# Tuning an antibody Fv against a bacterial DUF3791 protein

The site on this bacterial DUF3791 domain-containing protein poses a mixed chemical problem. Its mostly helical surface places aromatic rings among amides, glutamates and basic side chains, so an antibody has to cover greasy patches while accommodating the polar groups beside them. All structures and binding effects here are computed estimates that only experiments could confirm.

Target: MTNEMKFFLFLIERYAAAKDRLTGDVLREWDERGVTQRIFNNYETYHQERLENAFEDIDSLLTTGRHAW

Starting Fv: VH: QVQLVQSGAEVKKPGASVKVSCKASGFTITDYSMHWVRQAPGQRLEWMGWIDVRYGFAIYDAKFQGRVTITRDTSASTAYMELSSLRSEDTAVYYCARGQWSDPDSEVWGQGTLVTVSS VL: DIVMTQSPDSLAVSLGERATINCKSSQSLLNSNYGKNMLAWYQQKPGQPPKLLIYWASTRASGVPDRFSGSGSGTDFTLTISSLQAEDVAVYYCKQNYDGYTFGGGTKVEIK

Computed backbone of the complex, before any changes:
């Protein structure tokens, strides 16, 4: 498993936990909103930040279509 | 005052392991990532890996995958790097560094730990 | 794997003269999310950890004298010391932090 995939699984699980949601429900929402690949491809940025900063950016993508930062 | 203080110099034989500690003071360690970087005599700096201190998730450079383990103890405000199956080429100064990609100016380095591997 | 190539390996410059160090990456370091080049410059003196001079290719770190400047974009980057001082004798490294860290080979700067 690549570092990108390891990090993505870590990211979605921590994001789901922070939102009090099941990871499968989060993934379904990200797929429905068309952001899953964008989040995955943002590995270079997200893996070097506090995870909470990545959460903020994901929330921005979901609500506005734009990065928070 | 923000600082990272590393454990003292070590002398090891080939085949042994070493575990270097990196104690944080003046900041909340779980708000940052911690990087480990080494420098062999006369050589360039070499990144070994990184840990998300809050969650304990670590990523390692391919060169060190399988020999390096980066961990932390949040109650002790300390990060650790363990390198196993040591050989003479592992003789280097080992550094920890606090980093935050979105605020690079907040970067802080430990003082370094010399690890000497000799028979 | 991102390869960082620094030139020259060593440089002798008279006091008060300009020193120029080049760094080239094997791929673009521009992060499109941030609009920043993920390239930093460090100064290292014997027995000390590296000291951050420049980040995001051209942003000077706090407390770094304004004679240090960085430029470049994408794959080609330059550190310039506009008027070399005695205390600037050190080894200088570029570093990418686009994916992990990769340091250049270093440039030793000496007084001519």

Numbering is sequential along each chain and follows no antibody scheme. Each round is compared with the reference, meaning the best design up to that point.

## Round 1: heavy-chain F57->W

If F57->W is made, the Fv is predicted to bind worse. In CDR-H2, heavy-chain F57 rests against target K6, F7 and F10. With tryptophan, the complex cannot be modelled reliably, perhaps because the larger ring does not fit this patch.

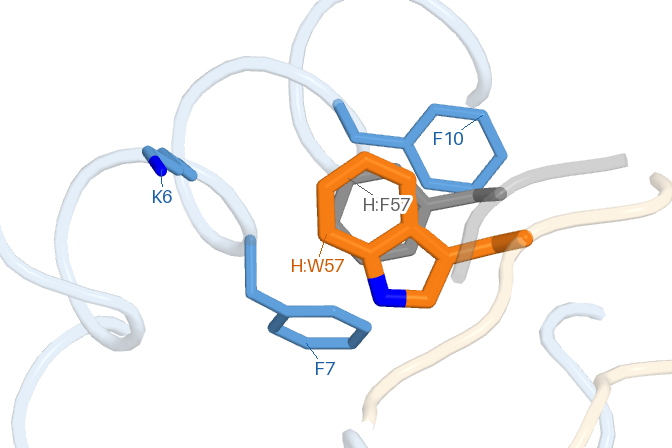
Heavy-chain F57->W beside target K6, F7 and F10, with the old side chain gray, the new one orange and the target's residues blue. These views use one predicted model apiece and draw its polar contacts as dashes; the discussion ignores those that don't recur across predictions.

## Round 2: heavy-chain Y55->D

Built from the reference, the Y55->D variant is the weaker predicted binder. This CDR-H2 tyrosine lies against target F10, R14 and L51 and hydrogen-bonds to E52. The aspartate variant has no dependable binding geometry, plausibly because it removes the ring and brings negative charge near target E52.

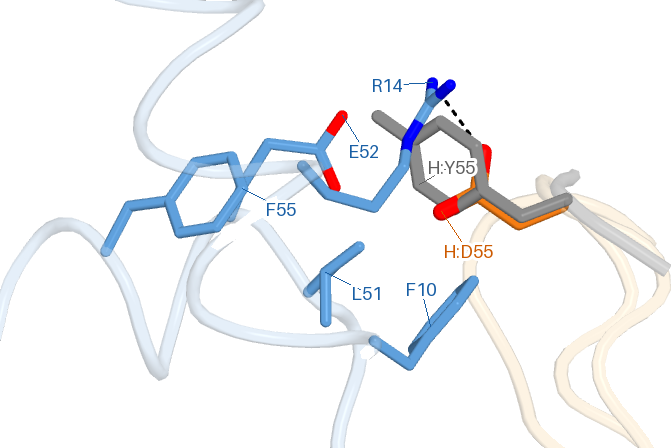
Heavy-chain Y55->D with target F10, R14, L51, E52 and F55.

## Round 3: heavy-chain R54->S

R54->S comes out as affinity-neutral in the predictions. The CDR-H2 arginine forms a salt bridge with target E52 but also sits near the positive R50. Serine makes no lasting contact, so attraction and repulsion may be lost together. Elsewhere, heavy-chain W50 gains a hydrogen bond to the target H47 backbone.

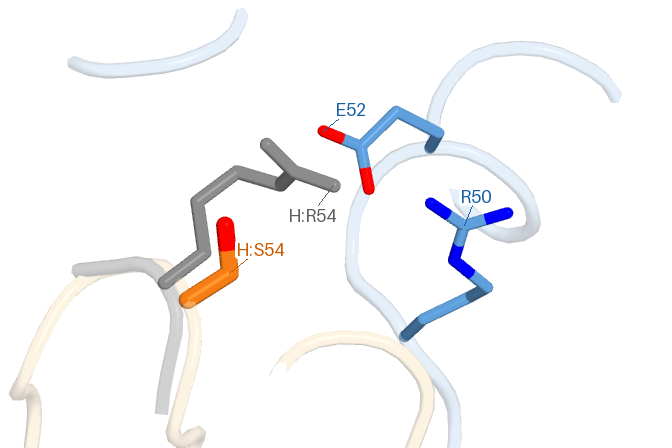
Heavy-chain R54->S near target R50 and E52.

## Round 4: heavy-chain R54->Y

Between the reference and the R54->Y variant, neither is predicted to bind better. Tyrosine only grazes target E52. Heavy-chain D31 loses its salt bridge to target R50, while light-chain Y34 gains hydrogen bonds to target N42 and D57, with no apparent net benefit.

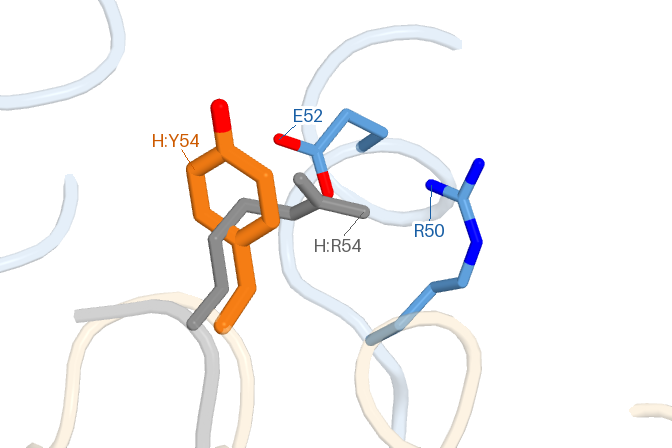
Heavy-chain R54->Y near target R50 and E52.

## Round 5: light-chain Y34->M

With Y34->M, the Fv is expected to bind worse. The CDR-L1 tyrosine leans on target W69, the last residue of the sequence. Methionine is hydrophobic too, yet its placement on the target remains uncertain, leaving no contacts to explain the loss.

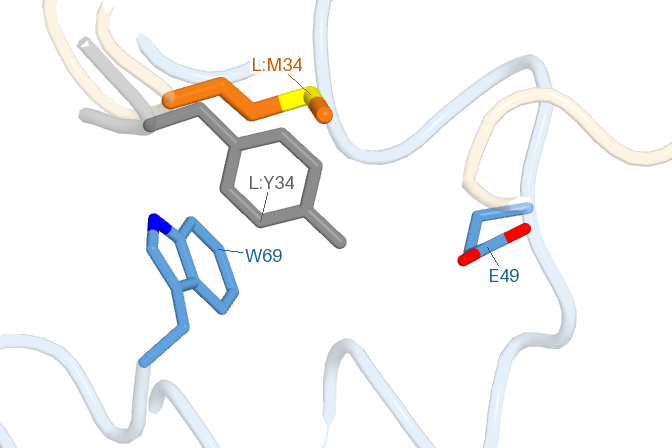
Light-chain Y34->M near target E49 and W69.

## Round 6: light-chain Y34->N

The Y34->N variant is predicted to be neither stronger nor weaker than the reference. Asparagine just brushes target W69, and the salt bridge from heavy-chain D31 to target R50 disappears. Tyrosine's packing therefore seems dispensable, so its loss alone cannot account for the methionine result.

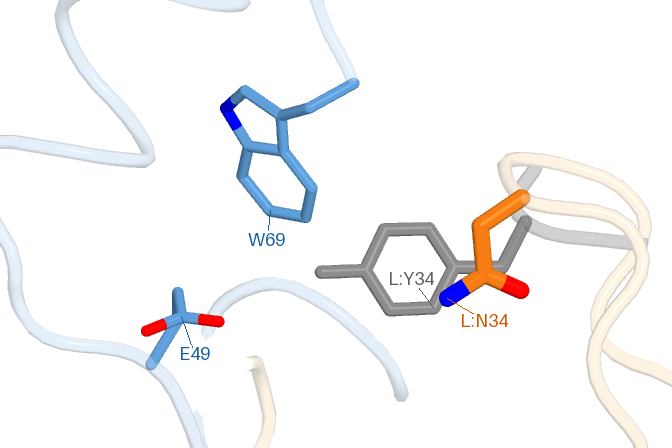
Light-chain Y34->N near target E49 and W69.

## Round 7: heavy-chain Y55->E

The calculations class Y55->E as affinity-reducing. Glutamate reaches farther than aspartate, but again no trustworthy complex emerges. Despite the nearby target R14, an acid seems a poor substitute for a ring that covers F10 and L51 and bonds to E52.

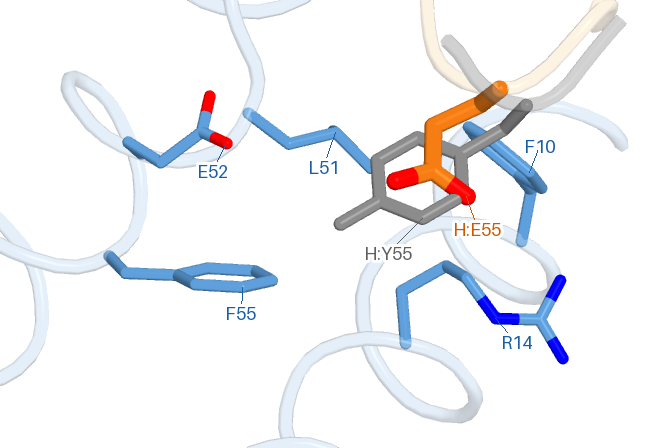
Heavy-chain Y55->E with target F10, R14, L51, E52 and F55.

## Round 8: heavy-chain R54->F

Of the reference and the R54->F variant, neither has a predicted edge. Phenylalanine gives up the salt bridge and finds no stable partner. Nearby, heavy-chain W50 gains contact with target F7, while heavy-chain I59 leaves target Y43 and H47. With serine, tyrosine and phenylalanine all tolerated, this position appears to contribute little.

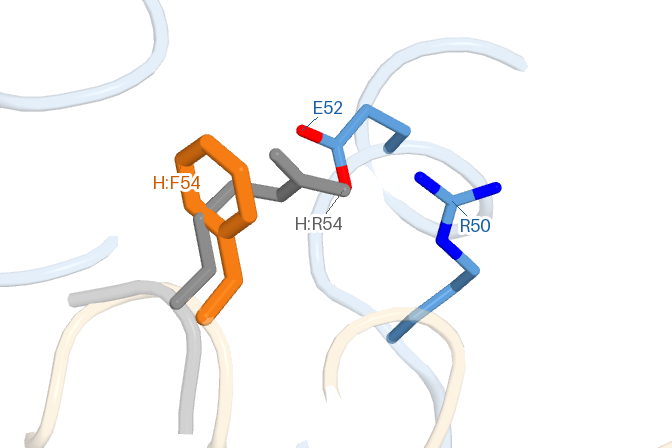
Heavy-chain R54->F near target R50 and E52.

## Round 9: heavy-chain I59->M

If I59->M is made, the Fv is expected to bind equally well. Both side chains at this CDR-H2 position nestle against target N3, Y43 and H47, suggesting that a medium-sized hydrophobic group suffices, branched or not. Added contacts elsewhere, including heavy-chain Q100 against target E49, bring no evident gain.

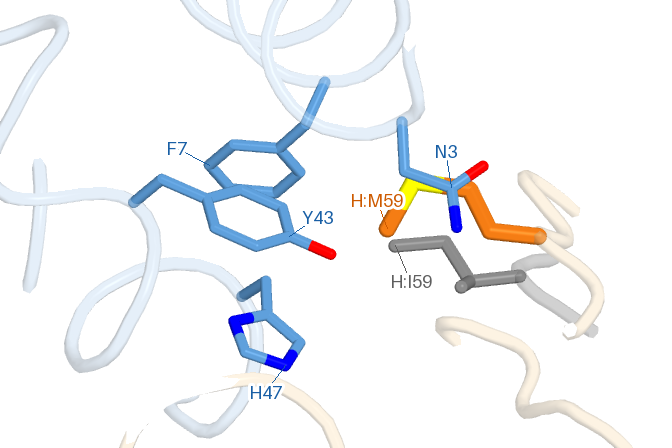
Heavy-chain I59->M among target N3, F7, Y43 and H47.

## Round 10: heavy-chain Y32->L

The Y32->L variant has about the same predicted affinity as the reference. Neither residue at this CDR-H1 position holds on to the target, which probably explains the tolerance. The neighboring heavy-chain D31 loses its salt bridge to target R50, again without obvious cost.

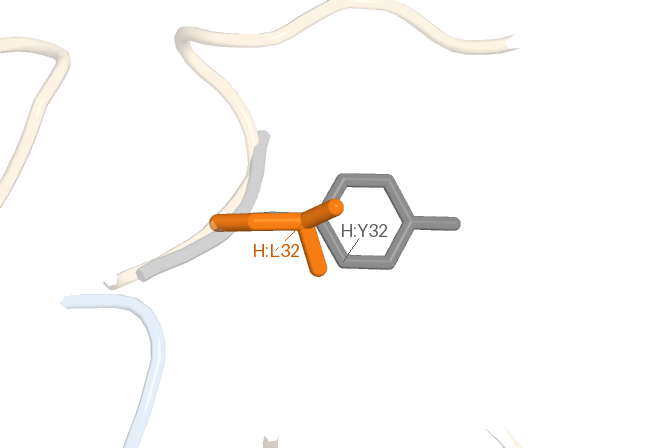
Heavy-chain Y32->L, with no target residue close enough to draw.

## Round 11: light-chain Y34->W

Y34->W is predicted to enhance affinity, and the variant becomes the reference. Where tyrosine packs only against target W69, tryptophan spans N42, T45, Y46, H67 and W69 and hydrogen-bonds to the W69 backbone. The broad indole, with its NH donor, seems to bridge a helix and the target's tail in a way the smaller residues cannot. Elsewhere, light-chain N97 gains a further hydrogen bond to target Q48.

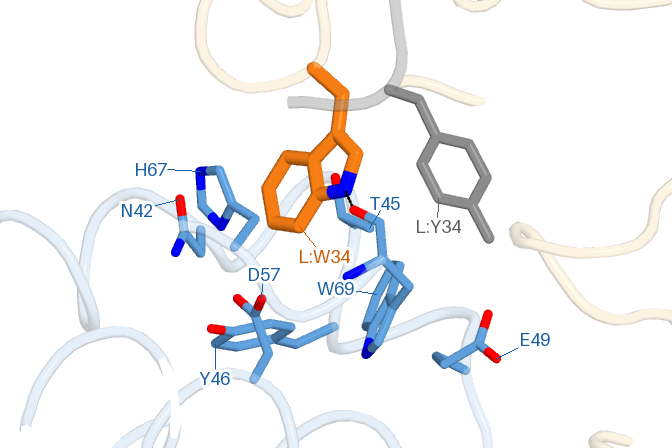
Light-chain Y34->W with target N42, T45, Y46, H67 and W69.

## Round 12: light-chain G100->D

Of the reference and the G100->D variant, the better predicted binder is the variant, so this change is carried forward too. The backbone hydrogen bond at this CDR-L3 position moves from target H47 to E44, and light-chain Y98 loses its packing against E44. Both light-chain D100 and D99 now lie near that glutamate, which should be repulsive. Replacing a flexible glycine may settle the loop, but the contacts do not explain the gain.

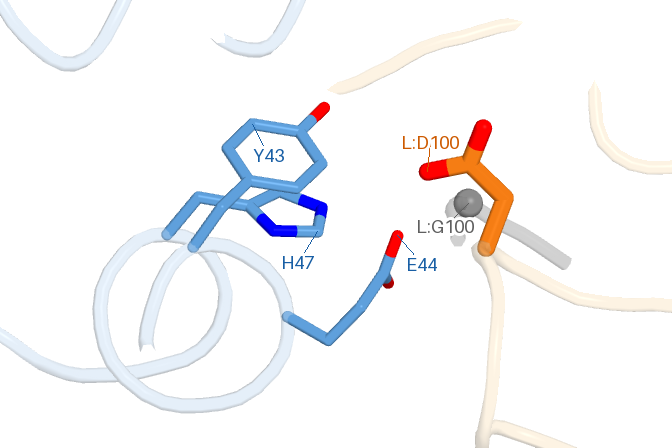
Light-chain G100->D beside target Y43, E44 and H47.

## Round 13: heavy-chain S33->Y

If S33->Y is made, predicted binding gets worse. The CDR-H1 serine has no persistent target contact, whereas tyrosine presses against target H47, Q48 and E49 and hydrogen-bonds to the backbone of H47 and E49. Those contacts look helpful and leave the loss unexplained, although crowding is a possibility.

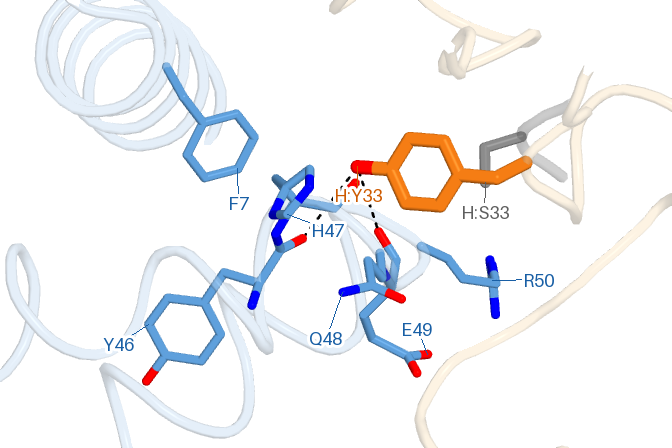
Heavy-chain S33->Y with target H47, Q48, E49 and their neighbors.

## Round 14: heavy-chain W101->L

Made from the reference, the W101->L variant is expected to be the weaker binder. The CDR-H3 tryptophan covers target T45, Q48 and W69, with backbone hydrogen bonds to Q48 and E49. Leucine keeps the T45 and Q48 contacts and packs against E49, but loses W69 and the E49 hydrogen bond. Heavy-chain W50, I59 and Q100 also shed contacts, suggesting that the large ring helps seat the wider interface.

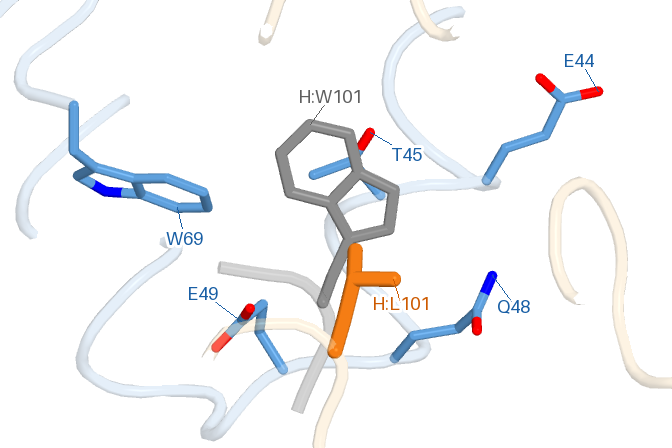
Heavy-chain W101->L with target T45, Q48, E49 and W69.

## Round 15: light-chain W34->Y

The reversion W34->Y is computed to reduce affinity. Tyrosine retains only the packing against target W69, giving up N42, T45, Y46, H67 and the backbone hydrogen bond. Tryptophan's advantage thus holds with light-chain D100 present, and it stays.

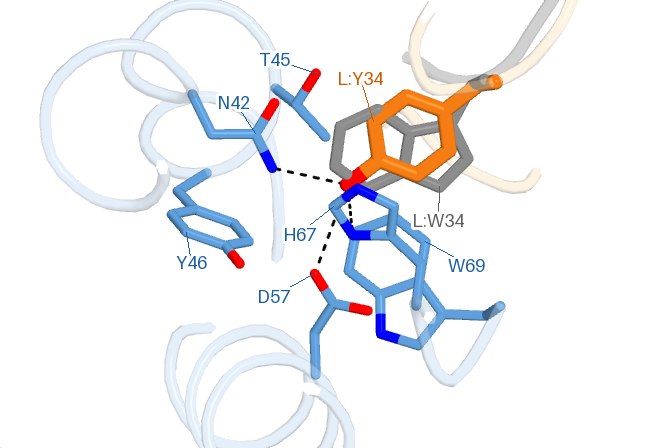
Light-chain W34->Y with target N42, T45, Y46, H67 and W69.

## Round 16: light-chain Y98->L

Neither the reference nor the Y98->L variant is predicted to be the better binder. By now this CDR-L3 tyrosine only skims target E44, as does leucine, so there is probably little to lose. The reference keeps tyrosine.

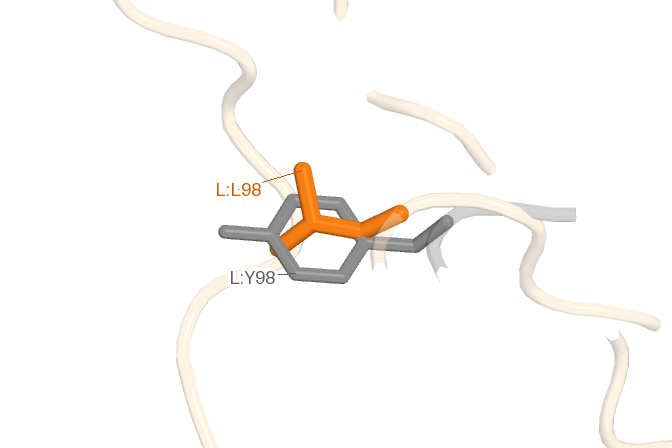
Light-chain Y98->L, with no target residue close enough to draw.

## Round 17: heavy-chain G99->Y

With G99->Y, the Fv is predicted to bind better, and the change is kept. Glycine in CDR-H3 hardly reaches target Q48, while tyrosine packs against it. Heavy-chain D31 also gains packing against target R50. The ring plausibly fills spare room beside the glutamine.

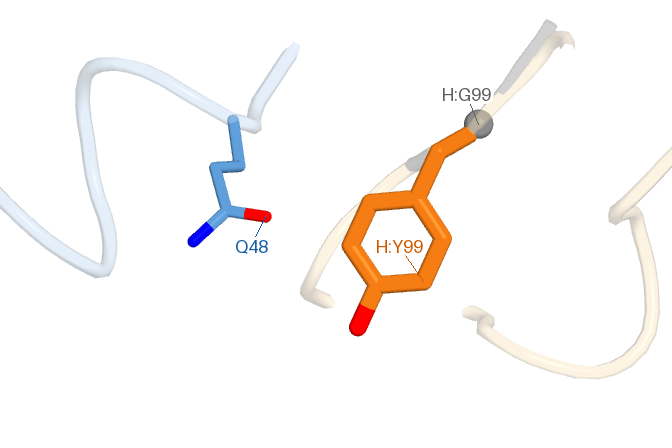
Heavy-chain G99->Y beside target Q48.

## The resulting design

The best design combines light-chain Y34->W/G100->D with heavy-chain G99->Y. It is predicted to bind far better than the starting Fv, although confidence in the modelled interface is only moderate.

Final Fv: VH: QVQLVQSGAEVKKPGASVKVSCKASGFTITDYSMHWVRQAPGQRLEWMGWIDVRYGFAIYDAKFQGRVTITRDTSASTAYMELSSLRSEDTAVYYCARYQWSDPDSEVWGQGTLVTVSS VL: DIVMTQSPDSLAVSLGERATINCKSSQSLLNSNWGKNMLAWYQQKPGQPPKLLIYWASTRASGVPDRFSGSGSGTDFTLTISSLQAEDVAVYYCKQNYDDYTFGGGTKVEIK

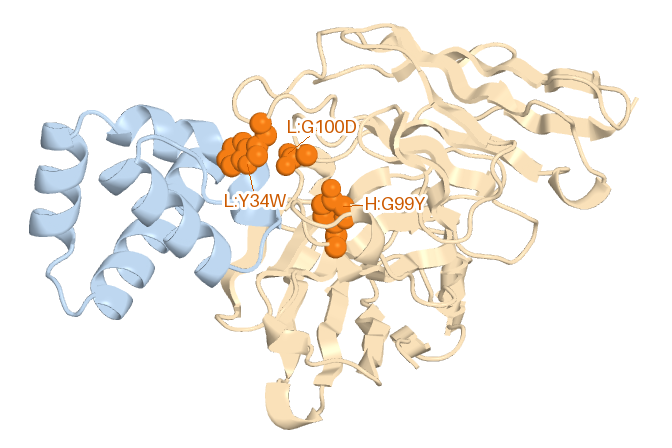
The final complex, with the target pale blue, the Fv pale orange and the changed side chains as orange spheres.

## What this target wants

The predictions favor aromatic side chains matched to particular patches. Light-chain 34 does best as tryptophan, linking target N42, T45 and Y46 to H67 and W69. Heavy-chain W101 and Y99 pack around target Q48, while heavy-chain Y55 and F57 cover the patch around target F10. At light-chain 100, aspartate is favored over glycine for reasons that remain unclear.

Heavy-chain 59 accepts isoleucine or methionine, and heavy-chain 32 and 54 and light-chain 98 tolerate the substitutions tried. The predictions argue against acids at heavy-chain 55, tryptophan at 57, tyrosine at 33 and leucine at 101, and against methionine at light-chain 34. Added bulk appears to pay only where this surface has room for it.